Mutations in a nanobody designed against cold shock-like protein CspD

The target, cold shock-like protein CspD: MEVGIVKWFNNAKGFGFITSDSYEGDIFAHFSVIEGEGYRSLKMGQKVHFEFTHGDKGASAVRIVPITE

The starting nanobody: QVQLVESGGGLVQAGGSLRLSCAASGRTSNIISMGWYRQAPGKQRELVAAIFNFGIILYGDFVKGRFTISRGNAKNTVYLQMNSLSVEDTAVYYCAAIVVYPSRDPSGPPEVEDYWGQGTQVTVSS

Backbone model:
């Protein structure tokens, strides 16, 4: 798993983007791949563990684990 | 900058089926999602189905397996196959696209814009 920071997340639309030092560019983040109980959302600046894949349209997260403090 | 054209609506008897089509044109390279919303008179617009890049698909709770969203081959086209229709499915169905523009400021949020079609009427008679 990589470590990333949520760049932006739109809770009403259920998606956003993650940045990581180990990848150039934004990584698409959909609420459906966020692990956890309750409301699946992220905040700008939030740290996460994540796995991602590459496609024709860029990178997309396939698993997101919020890092709680 | 994105134009959406719906087709396939109409009148159908309860229990019947319809297939809606939506074609996107213009600056389509930044589309992250295409899908369908519906609005019946006096009700709020609600999600029917959406398909995101990388194959993520969402359905509204009321769909209950009756509808299927799919993407056309090499075209910016989505389809909504609607089966087991009931009177409660009567609404105007809108194609929608979500476009995300690349961030011009690396520290700033990207710009997100919604585009909508004109809507197509689906009427289910008993």
């Amino acid at each position: 798993m990589e470590v990333g920071i949520v760049k932006w997340f739109n809770n009403a639309k259920g998606f956003g983007f993650i940045t990581s030092d180990s990848y150039e560019g934004d990584i698409f983040a959909h609420f459906s791949v966020i692990e956890g109980e309750g409301y699946r959302s992220l905040k700008m600046g939030q740290k996460v563990h994540f796995e991602f894949t590459h496609g024709d349209k860029g990178a997309s997260a396939v698993r997101i684990v919020p890092i709680t403090e | 900058q994105v134009q959406l054209v719906e087709s396939g609506g109409g009148l159908v008897q309860a229990g019947g089926s319809l297939r809606l089509s939506c074609a996107a044109s213009g600056r389509t390279s930044n589309i992250i999602s295409m899908g369908w919303y519906r609005q019946a008179p006096g009700k709020q617009r609600e999600l029917v189905a959406a398909i995101f890049n990388f194959g993520i698909i969402l359905y509204g709770d009321f769909v209950k397996g009756r509808f299927t969203i799919s993407r056309g081959n090499a075209k910016n086209t989505v389809y909504l196959q609607m089966n087991s229709l009931s009177v409660e499915d009567t609404a105007v169905y809108y194609c929608a696209a979500i476009v995300v523009y690349p961030s011009r400021d690396p520290s700033g949020p990207p710009e997100v814009e919604d585009y909508w079609g004109q809507g197509t009427q689906v009427t289910v008679s008993s």

The site on CspD centred on β-strands carrying the aromatic residues Trp8, Phe15, Phe17, Phe28 and His30, along with Lys7, Ala59 and Ser60. A short helix contributed Phe31, and loops added Lys13, Asp26, Met44, Lys57 and Gly58.

Every structure and every effect on binding described here came from computation, and none was measured. Residues were numbered sequentially along each chain, without an antibody numbering scheme. In each round, a script made one mutation in the best nanobody so far, called the template, and the variant was compared with that template.

1. We begin in CDR1, with the mutation of isoleucine 32 to tyrosine. The starting nanobody could not be placed reliably on CspD, so Ile32 had no known partners. The variant was predicted to bind worse. Its placement was uncertain too, leaving no contacts to explain the loss, and the starting design remained the template.

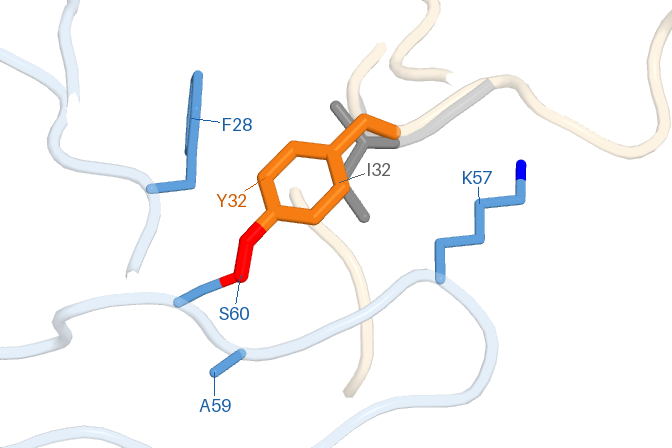
Isoleucine 32 (gray) to tyrosine (orange), with the old binder laid onto the new pose and the target's Phe28, Lys57, Ala59 and Ser60 in blue. Throughout, dashed lines are the polar contacts of just the one model drawn; the description keeps to bonds found in a majority of the models.

2. The next round changed isoleucine 32 to phenylalanine, with the old residue's contacts still unknown. This mutation was predicted to be deleterious, and it gave no dependable model of the complex. With two aromatic residues faring worse than isoleucine, one possible reading was that the position suited a smaller, branched side chain.

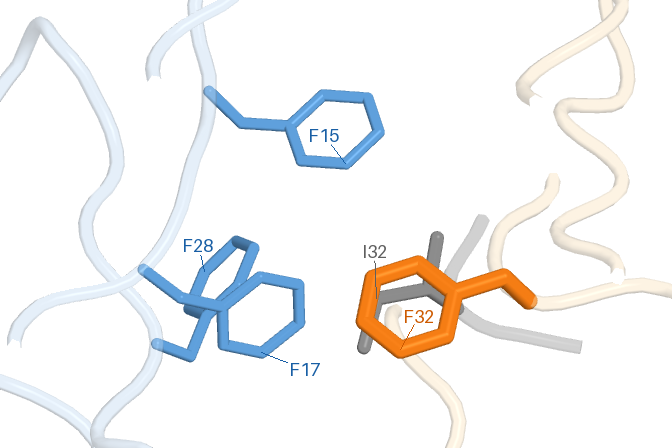
Isoleucine 32 to phenylalanine, beside CspD's Phe15, Phe17 and Phe28.

3. In CDR3 came proline 109 to isoleucine, at another residue whose partners could not be assigned. The mutation was predicted to be neutral, so proline stayed. The new isoleucine rested against the target's Met44, a reasonable pairing of two hydrophobic side chains, but apparently not enough to improve the design.

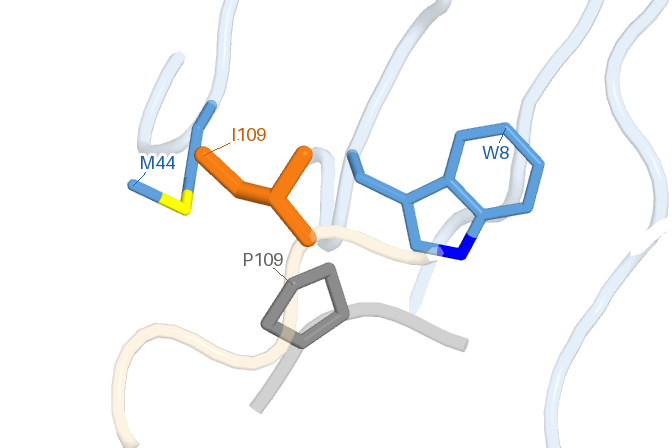
Proline 109 to isoleucine, with Trp8 and Met44 of the target.

4. This round moved to CDR2 and changed phenylalanine 52 to leucine. What Phe52 touched in the starting design was unresolved. The mutation was predicted to weaken binding. The variant had no settled position on CspD either, so any role for the lost aromatic ring remained a guess from chemistry.

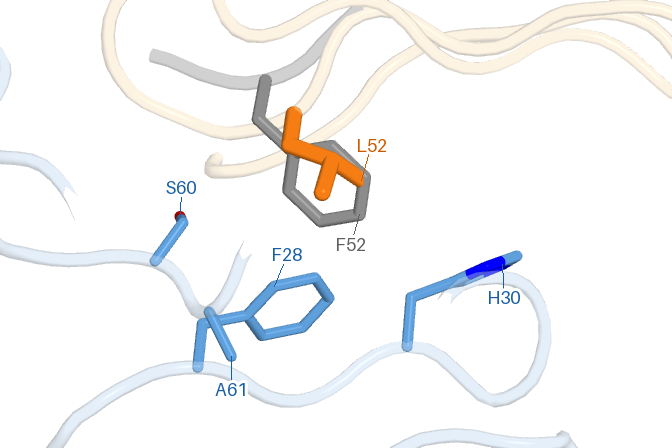
Phenylalanine 52 to leucine, with the old binder laid onto the new pose near the target's Phe28, His30, Ser60 and Ala61.

5. At the same position, phenylalanine 52 to arginine exchanged the ring, its partners still undefined, for a long, positively charged side chain. The variant was predicted to bind worse, and again no contacts could be trusted. Neither an aliphatic nor a charged residue had matched phenylalanine, which suggested a preference for an aromatic side chain.

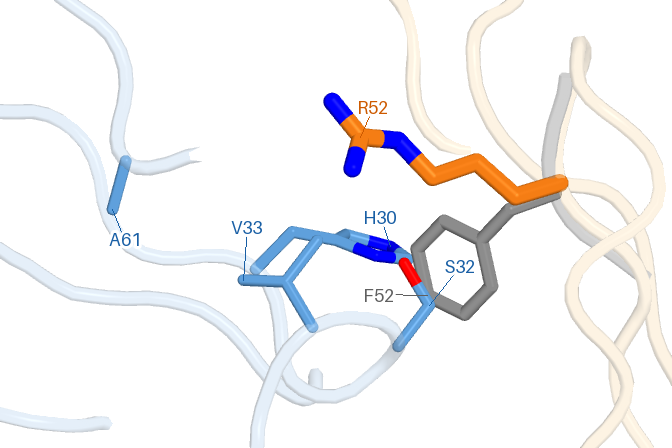
Phenylalanine 52 to arginine, with the old binder laid onto the new pose near the target's His30, Ser32, Val33 and Ala61.

6. Back in CDR3, the mutation was proline 110 to tyrosine. Like the rest of the starting design, Pro110 had no reliably modelled contacts. The change was predicted to strengthen binding, and the variant became the template. Tyr110 lay against the target's Lys7, Trp8 and Phe17 and formed a hydrogen bond to its Asp26. Tyrosine probably suited this spot by offering both a ring for the aromatic surface and a hydroxyl for the neighbouring acid.

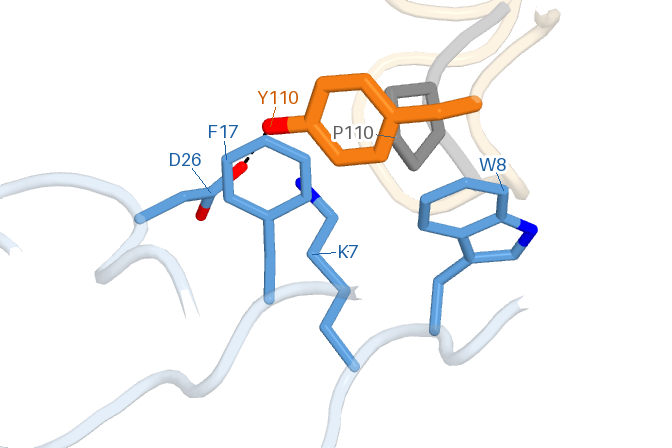
Proline 110 to tyrosine, among CspD's Lys7, Trp8, Phe17 and Asp26.

7. Next came tyrosine 110 to valine, replacing the residue that touched CspD's Lys7, Trp8 and Phe17 and bonded to its Asp26. The variant was predicted to bind far worse, and tyrosine was kept. The complex could no longer be modelled with confidence. Valine was probably too short to cover the same surface, and its side chain could not form a hydrogen bond.

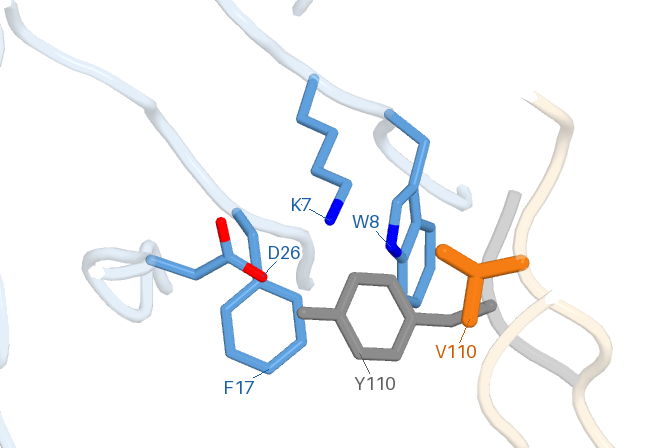
Tyrosine 110 to valine, with the target's Lys7, Trp8, Phe17 and Asp26.

8. Nearby in the loop, glycine 108 to aspartate put a side chain on a residue that had only grazed the target's Lys7. The mutation was predicted to be beneficial and was carried forward. Asp108 formed a hydrogen bond to CspD's Trp8. The nanobody's Pro109 also gained contacts with the target's Lys7 and Met44, while its Pro106 lost a backbone hydrogen bond to that lysine. The benefit may have come from the new bond, from a better-seated loop once the flexible glycine was gone, or from both.

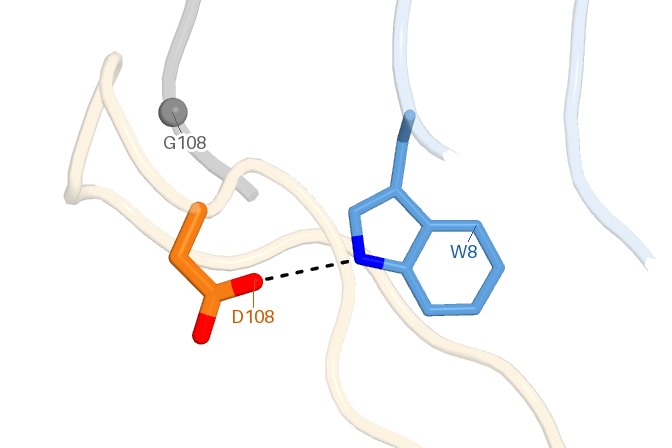
Glycine 108 to aspartate, with the old binder laid onto the new pose beside the target's Trp8.

9. Further along CDR3, the round changed aspartate 114 to tyrosine. In the template, Asp114 formed a salt bridge with the target's Lys13. The mutation was predicted to be strongly deleterious, so aspartate stayed. The variant had no trustworthy placement on CspD. A bulky, uncharged ring could not reproduce the charge pair, which had plausibly helped hold the loop in position.

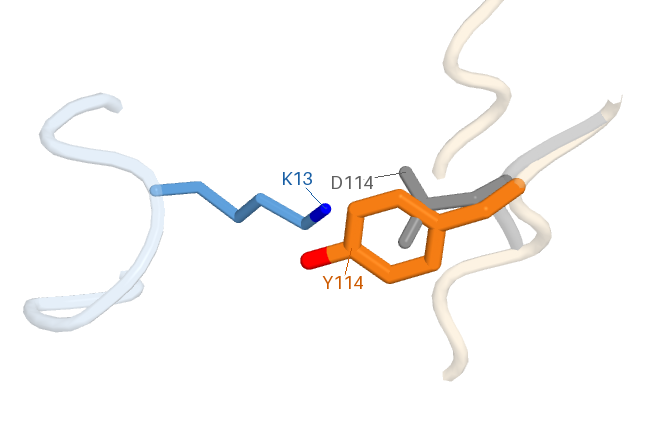
Aspartate 114 to tyrosine, with the variant laid onto the template's pose beside the target's Lys13.

10. Isoleucine 98 to alanine shortened a CDR3 side chain that leaned on the target's Phe15. The variant was predicted to bind worse and was set aside. Ala98 made no consistent contact with CspD. The nanobody's Val112 picked up a contact with the target's Phe15, but this apparently did not make up for the hydrophobic surface that isoleucine had supplied.

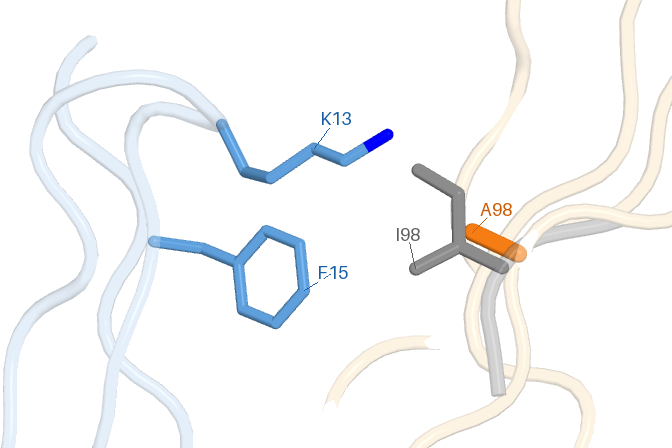
Isoleucine 98 to alanine, near Lys13 and Phe15 of CspD.

11. The following mutation was tyrosine 110 to histidine. In this template, the tyrosine touched the target's Lys7, Trp8 and Phe17, with a backbone hydrogen bond to Trp8 as well as the bond to Asp26. Histidine was predicted to weaken binding greatly and was not kept. No reliable arrangement of the two proteins emerged. Although histidine offered a ring capable of hydrogen bonding, it may have been too short and too polar to do both of tyrosine's jobs.

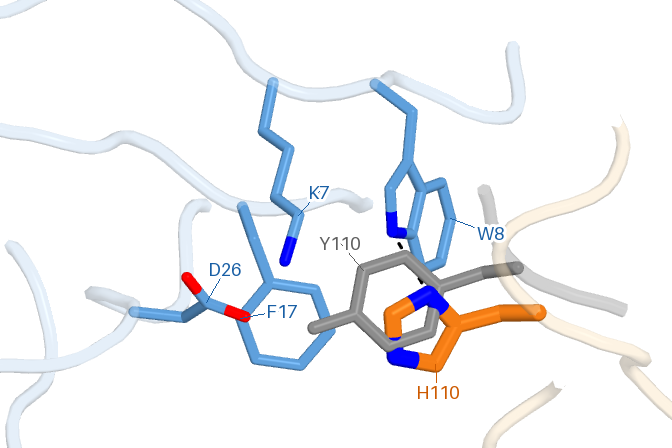
Tyrosine 110 to histidine, shown with CspD's Lys7, Trp8, Phe17 and Asp26.

12. In CDR2, the round changed phenylalanine 52 to tryptophan. By now Phe52 could be seen sitting against the target's Phe15, Phe28 and His30. The variant was predicted to bind better and became the template. Trp52 kept those partners and added a hydrogen bond to His30. Elsewhere, the nanobody's Val112 gained contact with CspD's Phe15, and its Ile56 lost contact with CspD's Phe28. Taken with leucine and arginine, the result suggested that this patch favored an aromatic ring, with tryptophan adding a broader face and a hydrogen-bond donor.

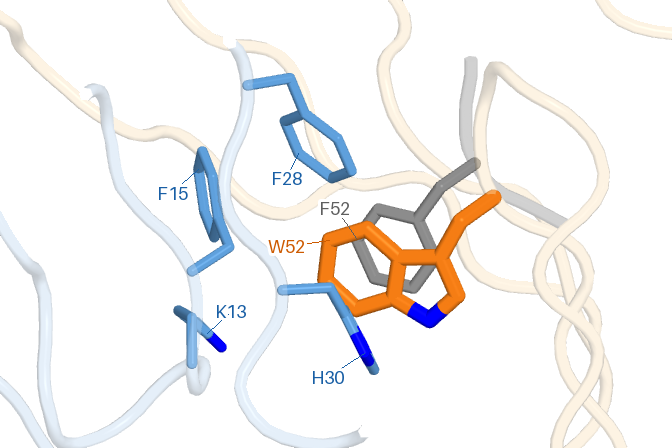
Phenylalanine 52 to tryptophan, with the target's Lys13, Phe15, Phe28 and His30.

13. Tyrosine 110 to leucine placed an aliphatic side chain where the tyrosine had met the target's Lys7, Trp8, Phe17 and Asp26. The variant was predicted to bind far worse, leaving the template unchanged. Leu110 still touched Trp8 and Phe17 but lost Lys7 and the hydrogen bond to Asp26. The nanobody's Asp108 also lost its bond to Trp8, its framework Lys75 parted from the target's Lys57, and its Ile98 gained contact with the target's Lys13. Hydrophobic contact alone seemed insufficient: of the residues tried at 110, only tyrosine combined a ring with a far-reaching hydroxyl.

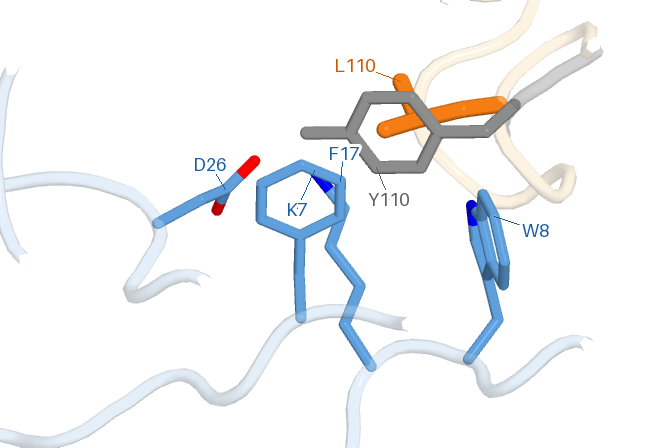
Tyrosine 110 to leucine, alongside Lys7, Trp8, Phe17 and Asp26 of the target.

14. Leucine 58 to isoleucine moved the branch point of a CDR2 side chain that contacted CspD's His30 and Phe31. The mutation was predicted to be neutral, and leucine was retained. Ile58 touched His30 but no longer Phe31, which suggested that the Phe31 contact contributed little.

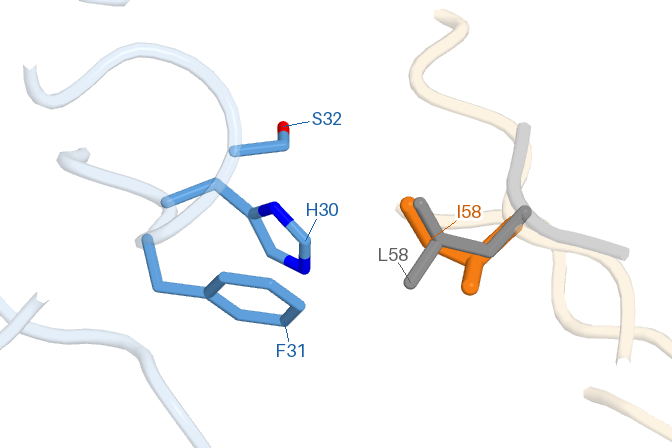
Leucine 58 to isoleucine, next to the target's His30, Phe31 and Ser32.

15. Proline 109 to phenylalanine replaced a residue that now nestled against the target's Lys7, Trp8 and Met44. Predicted binding was about the same, so proline stayed. Phe109 kept the same partners, although the nanobody's Tyr110 lost contact with CspD's Lys7. The nanobody's Lys75 also left the target's Lys57, removing both a contact and a close pairing of like charges. The position seemed to have room for a larger hydrophobic residue without profiting from it.

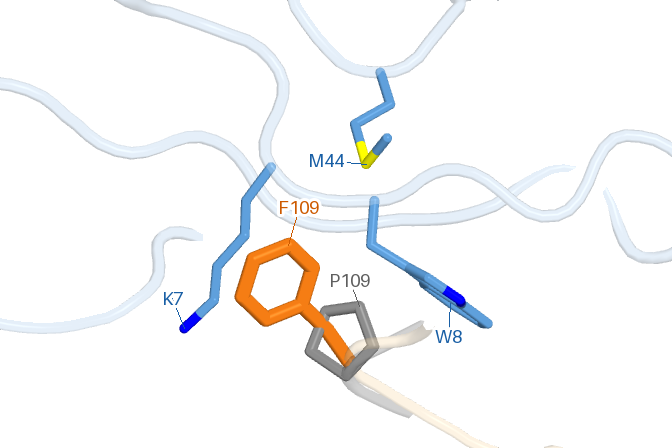
Proline 109 to phenylalanine, with CspD's Lys7, Trp8 and Met44.

16. Proline 109 to leucine started from the same contacts with the target's Lys7, Trp8 and Met44. This mutation was predicted to weaken binding and was not adopted. Leu109 kept Lys7 and Trp8 but missed Met44, and the nanobody's Tyr110 and Lys75 lost their packing against CspD's Lys7 and Lys57, respectively. Those two losses had also accompanied phenylalanine, so Met44 was the likelier explanation. Isoleucine, neutral on an earlier template, had reached that methionine too.

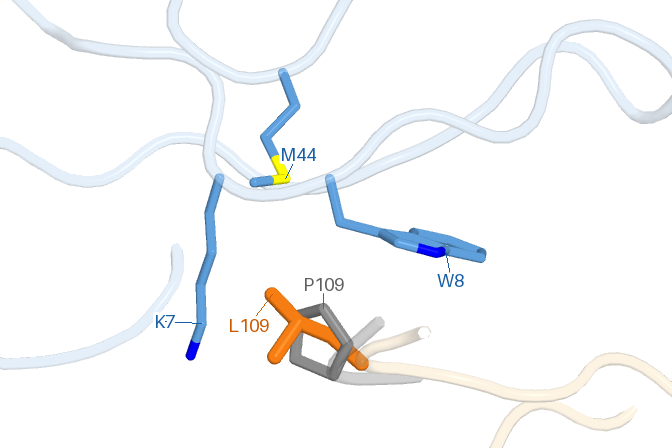
Proline 109 to leucine, with the target's Lys7, Trp8 and Met44.

The best design overall was the template from round 12, which carried proline 110 to tyrosine, glycine 108 to aspartate and phenylalanine 52 to tryptophan. It was predicted to bind far better than the starting nanobody, and its interface was modelled with moderate confidence.

Its sequence was: QVQLVESGGGLVQAGGSLRLSCAASGRTSNIISMGWYRQAPGKQRELVAAIWNFGIILYGDFVKGRFTISRGNAKNTVYLQMNSLSVEDTAVYYCAAIVVYPSRDPSDPYEVEDYWGQGTQVTVSS

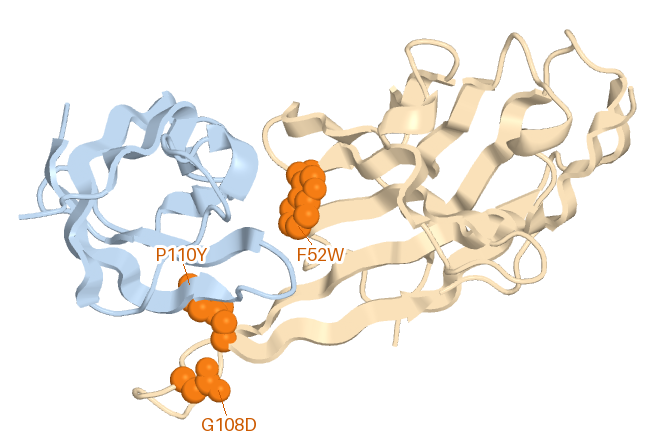
The whole final complex, with CspD in pale blue, the nanobody in pale orange and the side chains that differ from the start as orange spheres.

So what did CspD want from a binder? The predictions favored hydrophobic cover for its aromatic face, secured by well-placed polar bonds. In CDR3, that meant tyrosine at 110, lying on the target's Lys7, Trp8 and Phe17 and bonding to its Asp26. It also meant aspartate at 108 for a hydrogen bond to the target's Trp8, and aspartate at 114 for a salt bridge with its Lys13. In CDR2, position 52 did best with a large aromatic residue, tryptophan, against CspD's Phe15, Phe28 and His30.

Around these, the nanobody's branched Ile32, Ile98, Val100 and Val112 gathered on the target's Phe15, while its Phe54 covered the target's Phe28 and the stretch from Lys57 to Ser60. Of those nanobody residues, only Ile32 and Ile98 were varied. There was some freedom at 58, which accepted leucine or isoleucine, and at 109, where the tolerated replacements were hydrophobic residues that reached CspD's Met44.

The predictions argued against aromatic residues at 32, leucine or arginine at 52, alanine at 98 and leucine at 109, though the losses at 32 and 52 came without reliable structures. Above all, they disfavored giving up the tyrosine at 110 or trading the negative charge at 114 for a neutral ring.